Antibody Fv designs against a bacterial DUF448 domain-containing protein

Target: MANLKKILRTCIFCKGKFEQKELLRLKCKDKKLSLYDNLGRSFYVCEACILKFQTMNEKDYKKYEKPLCKECKNKDEYVIQLKEILTDVRYSKSL

Starting Fv: VH: QVQLVQSGAEVKKPGASVKVSCKAFGYTSTSNLIHWVRQAPGQGLEWVGWIQLKFGITNYAQKFQGRVTMTRDTSISTAYMELSRLRSDDTAVYYCARSEFLSWLLHIWGQGTMVTVSS VL: DIQMTQSPSSVSASVGDRVTIACRASESIKRGVNWYQQRPGKAPQLLIYAASNLRSGVPSRFSGSGSGTDFTLTINSLQPEDFATYYCQQSVTVRLTFGGGTKLEIK

A model of the two together, with the target as the first chain:
Amino acid sequence: MANLKKILRTCIFCKGKFEQKELLRLKCKDKKLSLYDNLGRSFYVCEACILKFQTMNEKDYKKYEKPLCKECKNKDEYVIQLKEILTDVRYSKSL
Amino acid sequence: QVQLVQSGAEVKKPGASVKVSCKAFGYTSTSNLIHWVRQAPGQGLEWVGWIQLKFGITNYAQKFQGRVTMTRDTSISTAYMELSRLRSDDTAVYYCARSEFLSWLLHIWGQGTMVTVSS
Amino acid sequence: DIQMTQSPSSVSASVGDRVTIACRASESIKRGVNWYQQRPGKAPQLLIYAASNLRSGVPSRFSGSGSGTDFTLTINSLQPEDFATYYCQQSVTVRLTFGGGTKLEIK
């Protein structure tokens, strides 16, 4: 085999397949959305979908909330929780 | 070290269009965003919009919707901003600035491009 | 969009003075404010991010504080190179907005 094996993961929003380094890794803990903490099941969102998520209008919220509710097996305001997670990631980077 | 180098000054008449370029040198992230920020003489900073280089995803300030178009050519690491139907109050220095994925921190700026709109 | 209201619009001060610049957001942005310094004829430079974190290389006489809607930039013991214009910027939403600026002039 000449090629190195690539392990791809599926973005829950667009269903595209990407290398893990191109993805944001999330989990649901106690019915609450969070960043992956190296424990248990996780799911992924690609960079393009994160940018589209952040620039979308209110009419598109169902498109993003449904997959999040499915992954958490719960109904909650997961779009709001994801916005907060992305804001927190934004301020964790060192300059 | 990343540097942003912009195209030269432009003089335009009202109703024309202008296209400013911003070329990135050095290491580029797959999640690079290029922002455009303008500053009229003696005035403050005004955000125009951003383009994400990898996928060409854009976001514009509401004021500029319908007049601004941002594009890129990834083969030469260059972003473009085109502003149409120019008015005299579009006279400004136009800066490009880079941010990392999710940071929205404008830590690397181009030198600015003066665009003068006069009759 | 989130409006950022900056005050004062200008201030005259002497070397060694303490200067405080205020920035107010039209709605809560938690700690989502950045501060920029712009010297005459130059592009702006990032000074402070996330309300209070100094960018590497920024002198310790600069500090930022605040959360929610009210933020301040303070310069302790003003130096000659600090005479510039300062801008706050919210980075919570994808449509960035700047304050109107505060011009710091030598008295």
């Amino acid at each position: 085999m000449a090629n190195l094996k690539k392990i791809l993961r599926t973005c829950i929003f667009c269903k595209g397949k990407f290398e893990q380094k191109e993805l944001l890794r999330l989990k649901c803990k106690d019915k609450k959305l969070s960043l992956y903490d190296n424990l248990g099941r996780s799911f992924y969102v690609c960079e393009a979908c994160i940018l589209k998520f952040q620039t979308m209008n209110e009419k598109d919220y169902k498109k993003y909330e449904k997959p999040l509710c499915k992954e958490c097996k719960n109904k909650d305001e997961y779009v709001i929780q994801l916005k907060e997670i992305l804001t927190d990631v934004r301020y964790s980077k060192s300059l | 070290q990343v540097q942003l180098v912009q195209s030269g000054a432009e003089v335009k008449k009202p109703g024309a269009s202008v296209k400013v370029s911003c070329k990135a040198f050095g290491y580029t992230s797959t999640s690079n965003l290029i922002h455009w920020v303008r500053q009229a003489p003696g005035q403050g900073l005004e955000w125009v919009g951003w383009i994400q280089l990898k996928f060409g995803i854009t976001n514009y300030a509401q004021k500029f919707q319908g007049r601004v178009t941002m594009t890129r050519d990834t083969s030469i690491s260059t972003a473009y901003m085109e502003l149409s139907r120019l008015r005299s109050d579009d006279t400004a220095v136009y800066y490009c600035a880079r941010s990392e994925f999710l940071s929205w921190l404008l830590h690397i700026w181009g030198q600015g491009t003066m665009v003068t709109v006069s009759s | 969009d989130i409006q950022m209201t900056q005050s004062p619009s200008s201030v005259s001060a002497s070397v060694g003075d303490r200067v405080t610049i205020a920035c107010r957001a039209s709605e809560s942005i938690k700690r989502g404010v950045n501060w920029y310094q712009q010297r005459p004829g130059k592009a702006p430079q990032l000074l402070i991010y996330a309300a209070s974190n100094l960018r590497s290389g920024v002198p310790s006489r600069f500090s930022g504080s605040g959360s929610g809607t009210d933020f301040t930039l303070t310069i302790n013991s003003l130096q000659p190179e600090d005479f510039a214009t300062y801008y706050c910027q919210q980075s919570v939403t994808v449509r960035l907005t700047f304050g109107g600026g505060t011009k710091l002039e030598i008295k």

The site on this DUF448 protein was mostly helical and had two parts. The Glu47–Thr55 stretch met heavy-chain (HC) Trp50, Gln52, Ile57 and Phe101, which gathered around Leu51. The C-terminal stretch, around Arg90 and Tyr91, met CDR-H3 and the light chain (LC). Binder residues carry HC or LC, the rest are the target's, and numbering is sequential along each chain. All structures and binding effects here were computed, not measured.

1. HC Trp104→Arg + LC Val92→Tyr decreased predicted affinity. In the starting Fv, HC Trp104 packed against Arg90, and LC Val92 made a backbone hydrogen bond to it. The mutant could not be placed reliably, so repulsion between the two arginines was only a guess.

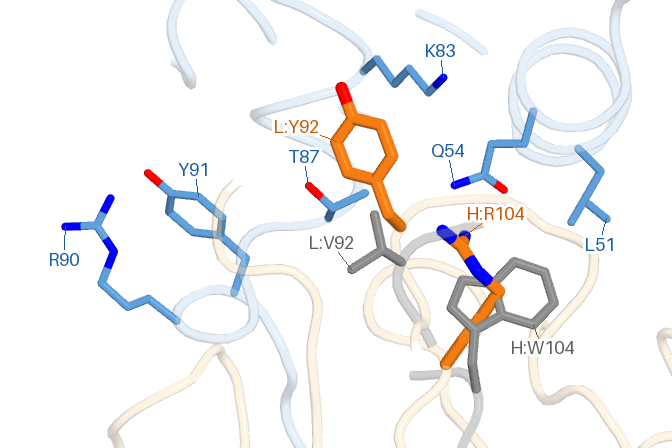
LC Val92→Tyr and HC Trp104→Arg, with old side chains gray, new ones orange, and target residues including Arg90 and Tyr91 blue. The close-ups each come from a single predicted structure, whose polar contacts are dashed; the text counts only contacts that most of the models share.

2. HC Trp104→Arg + LC Gly32→Leu + LC Val92→Leu gave a looser predicted binder than the parent, still the starting Fv. LC Gly32 had only grazed Tyr91. Again no dependable structure emerged; the shared arginine was a suspect, though never tested alone.

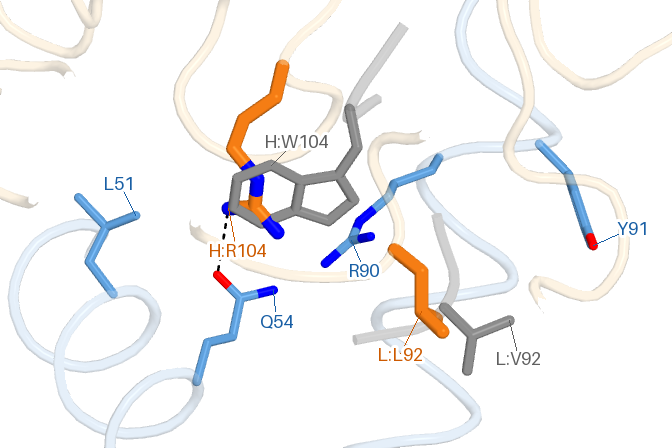
HC Trp104→Arg and LC Val92→Leu with target Arg90 and Tyr91.

3. The HC Glu100→Ser + HC Ser103→Asn + HC Trp104→Phe form was predicted to perform on a par with the parent, which was retained. HC Phe104 kept the packing against Arg90, HC Asn103 joined it, and HC Ser100 lost a marginal contact with Lys93. A smaller ring apparently sufficed.

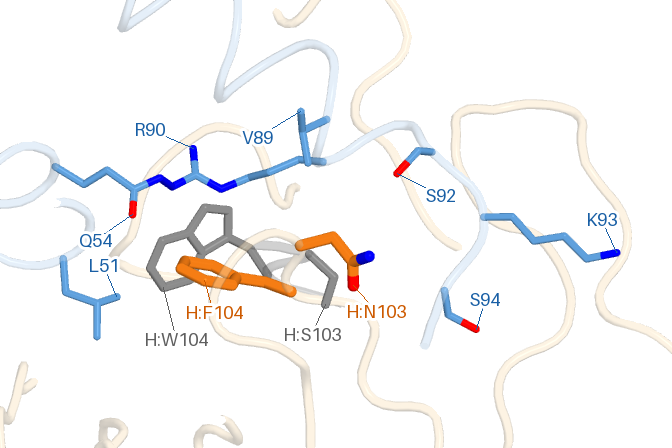
HC Trp104→Phe and HC Ser103→Asn with target Arg90 and Lys93.

4. HC Trp104→Phe + LC Val92→Tyr helped predicted binding, and this design became the parent. Both positions kept their Arg90 contacts, and LC Tyr92 added packing against Thr87 and Tyr91, although LC Val94 left Thr55. The added aromatic surface plausibly contributed, but neither mutation was isolated.

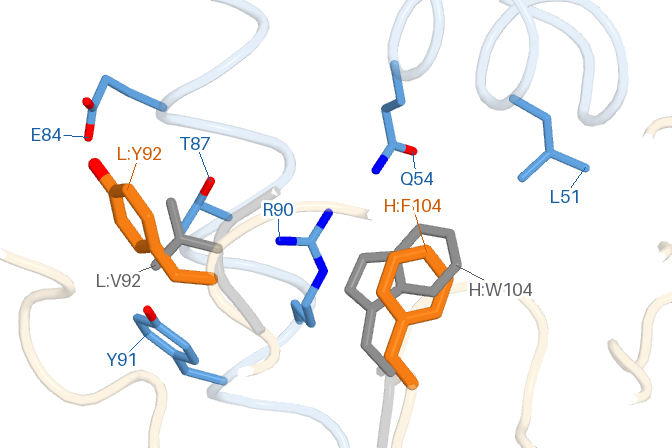
LC Val92→Tyr and HC Trp104→Phe with target Thr87, Arg90 and Tyr91.

5. HC Arg98→Tyr + HC Phe101→Trp + LC Tyr92→Phe left predicted affinity about the same and was not kept. HC position 98 stayed out of contact, and HC Trp101 covered Glu47, Ile50 and Leu51 as phenylalanine had. LC Phe92 held Thr87 and Arg90 but lost Tyr91, while HC Leu102 picked up Lys93.

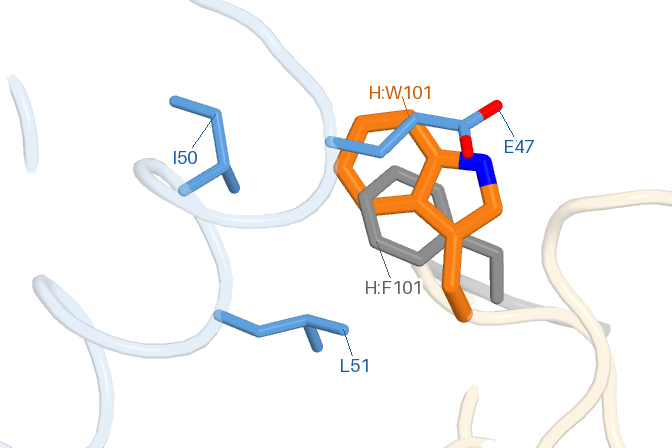
HC Phe101→Trp with target Glu47, Ile50 and Leu51.

6. With HC Ser103→Tyr + LC Lys30→Val + LC Val94→Asn, the Fv was predicted to bind more loosely than the parent. LC Lys30 had formed a salt bridge with Glu84 and leaned on Tyr91, while LC Val94 lay against Gln54. Valine could not preserve that bridge, but the mutant's pose was too uncertain to assign a cause.

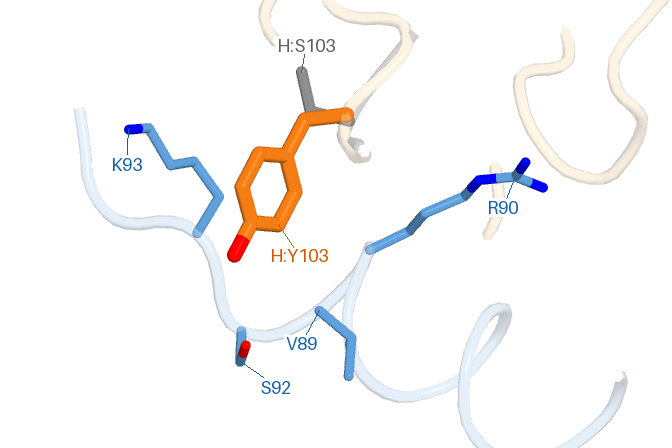
HC Ser103→Tyr with target Arg90 and Lys93.

7. The HC Arg98→Leu + LC Arg31→Trp + LC Ser91→Glu form performed worse than the parent in the prediction. LC Trp31 gained packing against Thr87, Asp88 and Arg90, but LC position 91 and HC Leu102 lost their backbone hydrogen bonds to Arg90, as did LC Ile29 to Tyr91. The glutamate formed no salt bridge, and the new packing seemingly did not repay those losses.

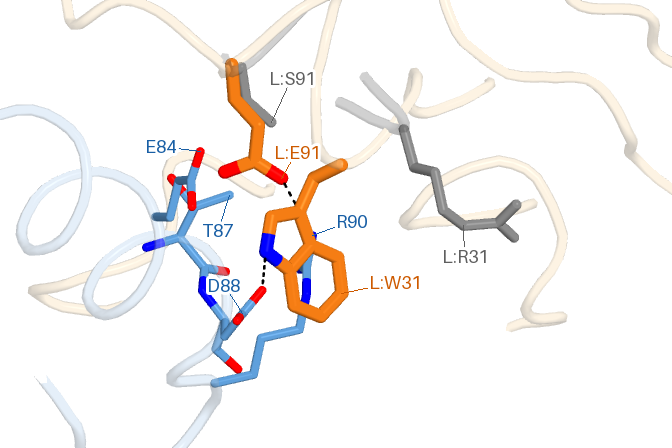
LC Arg31→Trp and LC Ser91→Glu with target Thr87, Asp88 and Arg90, the old binder superposed on the new pose.

8. HC Leu102→Tyr + LC Lys30→Arg + LC Ser91→Thr hurt computed binding. In the parent, HC Leu102 and LC Ser91 made backbone hydrogen bonds to Arg90, and LC Lys30 paired with Glu84. Without a trustworthy model, the fate of those contacts was unknown.

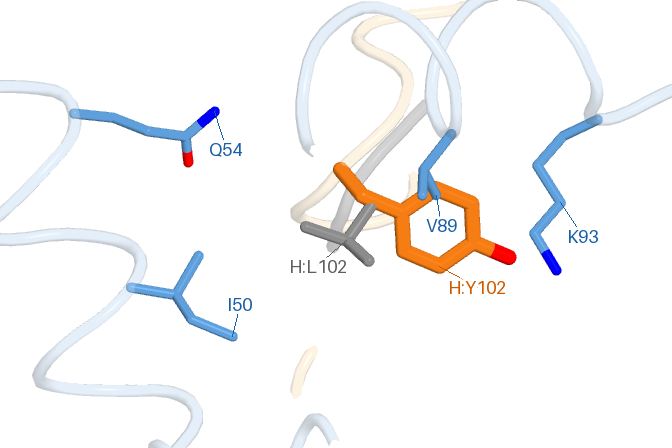
HC Leu102→Tyr with target Ile50, Gln54, Val89 and Lys93.

9. HC Gln52→Tyr + HC Phe104→Pro + LC Ser91→Trp increased predicted affinity, and all three were carried forward. HC Tyr52 kept Leu51 and added packing and a hydrogen bond to Glu47. HC Pro104 traded Arg90 for Ser94, while LC Trp91 kept the backbone bond to Arg90 and spread across Arg90, Tyr91 and Ser94. The indole may have taken over the departed phenyl ring's role. The gain came despite lost hydrogen bonds, including HC Ser31 to Glu47.

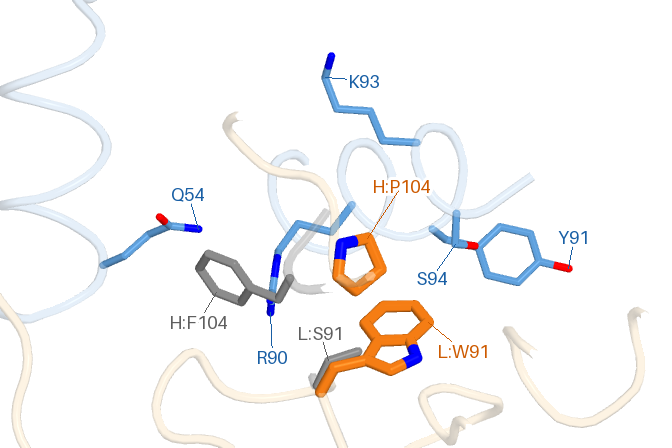
LC Ser91→Trp and HC Phe104→Pro with target Arg90, Tyr91 and Ser94.

10. HC Ser103→Phe + LC Tyr92→Phe + LC Thr93→Asn gave a far looser predicted binder than the new parent. HC Ser103 had brushed Lys93, LC Tyr92 had rested on Thr87, and LC Thr93 had made a backbone bond to Arg90. Crowding by HC Phe103 was conceivable, but there was no reliable pose to check.

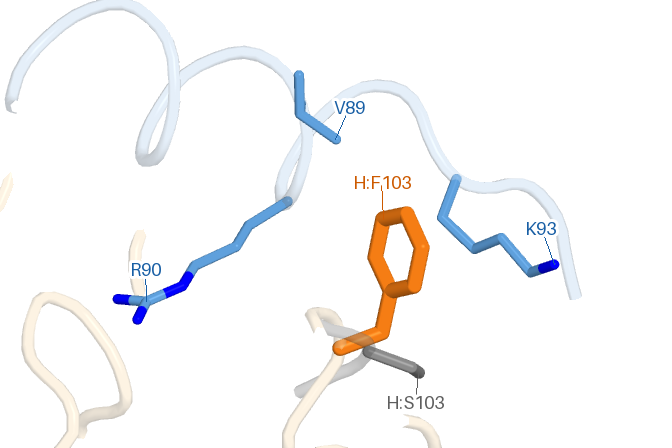
HC Ser103→Phe with target Val89, Arg90 and Lys93.

11. The HC Asn32→His + HC Tyr52→Phe + LC Gly32→Phe form was predicted to outperform the parent and replaced it. LC Phe32 reached Thr87 and Tyr91, probably filling space that glycine had left empty. HC Phe52 still packed against Glu47 and Leu51 without the hydroxyl, and HC Ser31 regained its Glu47 hydrogen bond. HC Ser103 gained one to Ser94, whereas HC His32 made no consistent contact.

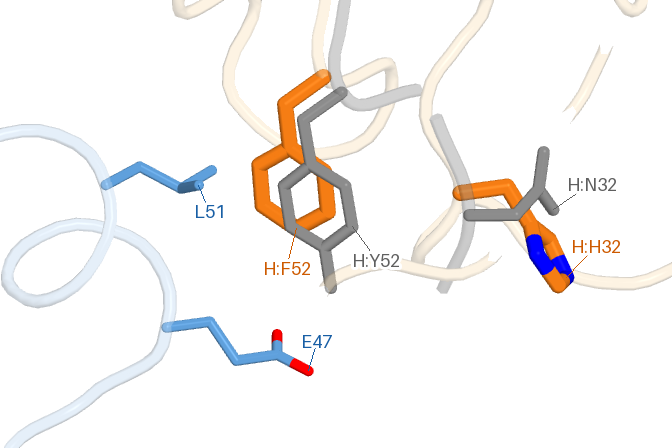
HC Tyr52→Phe and HC Asn32→His with target Glu47 and Leu51.

12. HC Phe52→Met + HC Leu102→Arg + LC Trp91→Ile hurt predicted binding badly. It removed a ring from each half of the site and put a positive charge where HC Leu102 had lain against Arg90. Any of these could have mattered, and the complex could not be modelled with confidence.

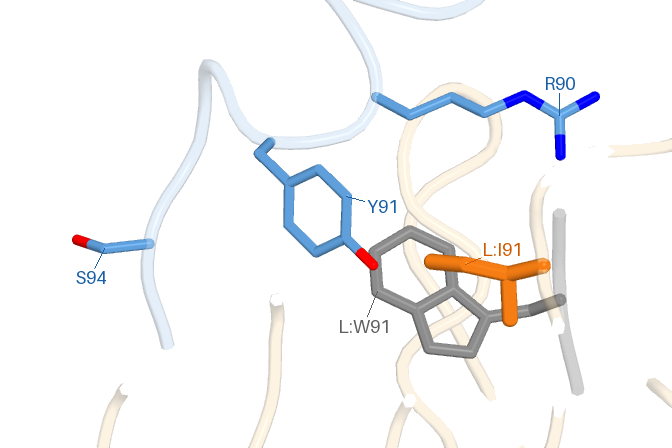
LC Trp91→Ile with target Arg90, Tyr91 and Ser94.

13. HC Asn59→Ser + LC Phe32→Ile + LC Thr93→Gln sharply decreased predicted affinity. LC Ile32 still reached Thr87 and Tyr91, and LC position 93 remained peripheral, but the shorter HC Ser59 nearly lost Thr55. HC Ser103 also released Ser94 and LC Trp91 came off Tyr91, suggesting a disturbance beyond the mutated positions.

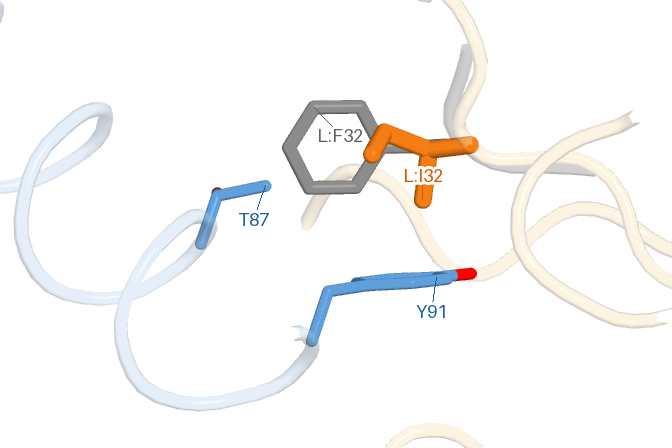
LC Phe32→Ile with target Thr87 and Tyr91, the old binder superposed on the new pose.

14. With LC Trp91→Tyr + LC Thr93→Gln, the Fv was expected to bind far more loosely than the parent. The new tyrosine kept the backbone bond but lost the indole's packing against target Arg90, Tyr91 and Ser94, and HC Ser103 again lost Ser94. A single ring may have been too small, although LC Gln93, which only skimmed Arg90, could not be cleared.

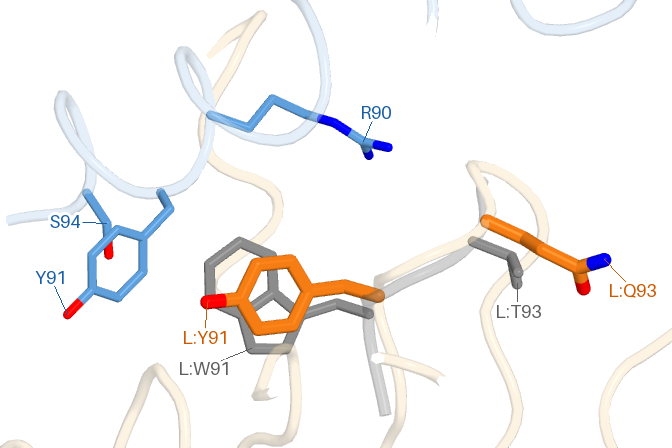
LC Trp91→Tyr and LC Thr93→Gln with target Arg90, Tyr91 and Ser94.

15. The HC Ser31→Thr + HC Ser103→Asn form performed far worse than the parent in the prediction. HC Thr31 lost the Glu47 hydrogen bond, and HC Asn103 bonded to the Lys93 backbone instead of Ser94. LC Ala50 and LC Trp91 both left Tyr91. The same asparagine had been tolerated in design 3, pointing to either the threonine or the changed surroundings.

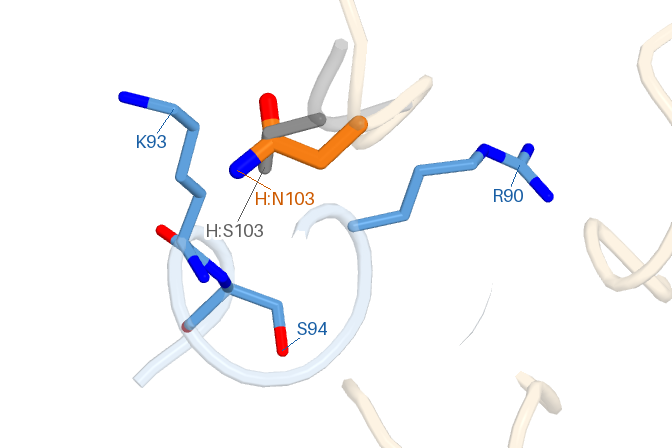
HC Ser103→Asn with target Arg90, Lys93 and Ser94.

16. HC Phe52→Trp + LC Arg31→Ser + LC Ala50→Ile greatly hurt modelled binding. HC Trp52 added Ala48, and LC Ile50 added Ser94 and Leu95. However, Tyr91 lost its hydrogen bond and packing with LC Arg31, along with its contact with LC Trp91. Enclosing that tyrosine seemed to matter more than extra contact elsewhere.

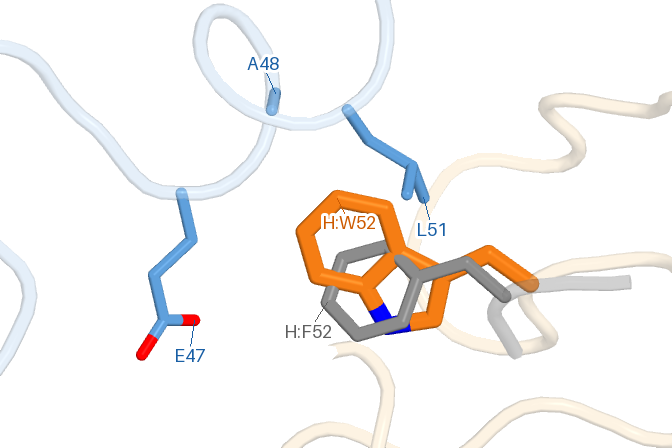
HC Phe52→Trp with target Glu47, Ala48 and Leu51.

17. LC Trp91→Ala + LC Tyr92→Phe + LC Thr93→Asn decreased predicted affinity steeply. Alanine only grazed Thr87 and Tyr91, the other two positions made no lasting contact, and the loop's backbone bonds to Arg90 disappeared. LC Arg31 also lost Tyr91, consistent with a wider loosening of the light chain's hold.

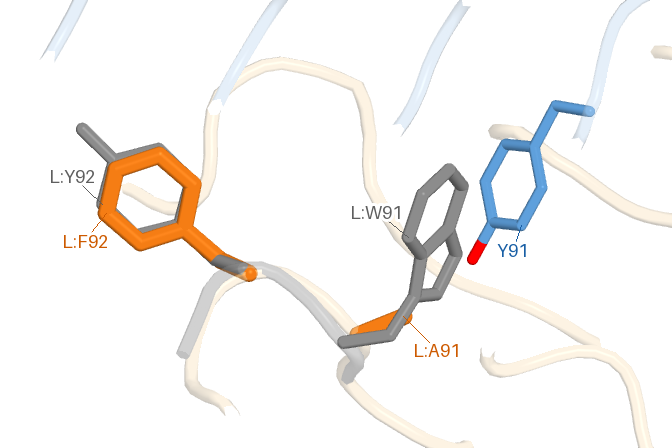
LC Trp91→Ala and LC Tyr92→Phe with target Tyr91, the old binder superposed on the new pose.

The best overall was design 11, predicted to bind far better than the starting Fv, with a confidently modelled interface. It carried HC Asn32→His + HC Gln52→Phe + HC Trp104→Pro + LC Gly32→Phe + LC Ser91→Trp + LC Val92→Tyr.

Final Fv: VH: QVQLVQSGAEVKKPGASVKVSCKAFGYTSTSHLIHWVRQAPGQGLEWVGWIFLKFGITNYAQKFQGRVTMTRDTSISTAYMELSRLRSDDTAVYYCARSEFLSPLLHIWGQGTMVTVSS VL: DIQMTQSPSSVSASVGDRVTIACRASESIKRFVNWYQQRPGKAPQLLIYAASNLRSGVPSRFSGSGSGTDFTLTINSLQPEDFATYYCQQWYTVRLTFGGGTKLEIK

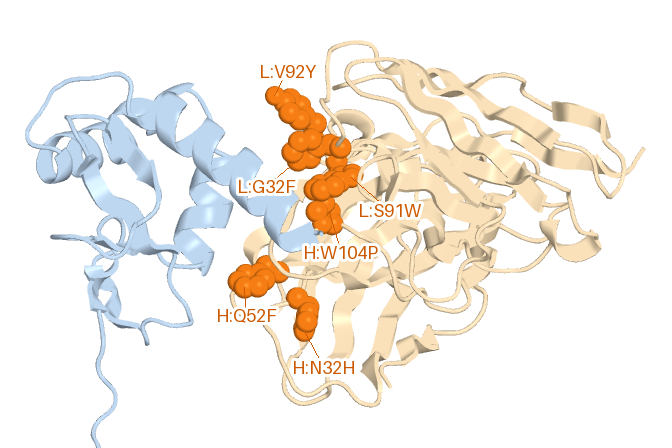
The final complex, with the target pale blue, the binder pale orange, and side chains that differ from the start as orange spheres.

The predictions favored aromatic cover on both parts of the site. Around Leu51, that meant HC Trp50, HC Phe52 and HC Phe101, with HC Ser31 and HC Lys54 as polar partners for Glu47. Across Thr87, Arg90, Tyr91 and Ser94, it meant LC Phe32, LC Trp91 and LC Tyr92, supported by backbone bonds to Arg90, LC Arg31 on Tyr91, and a small HC Ser103 bonded to Ser94. Disfavored designs put arginine at HC 102 or 104 near Arg90, placed a ring at HC 103, shrank LC Trp91, or replaced LC Lys30, LC Arg31 or LC Thr93. Because those mutations always came with others, the safest reading was to keep target Tyr91 enclosed and avoid trading its contacts for bulk elsewhere.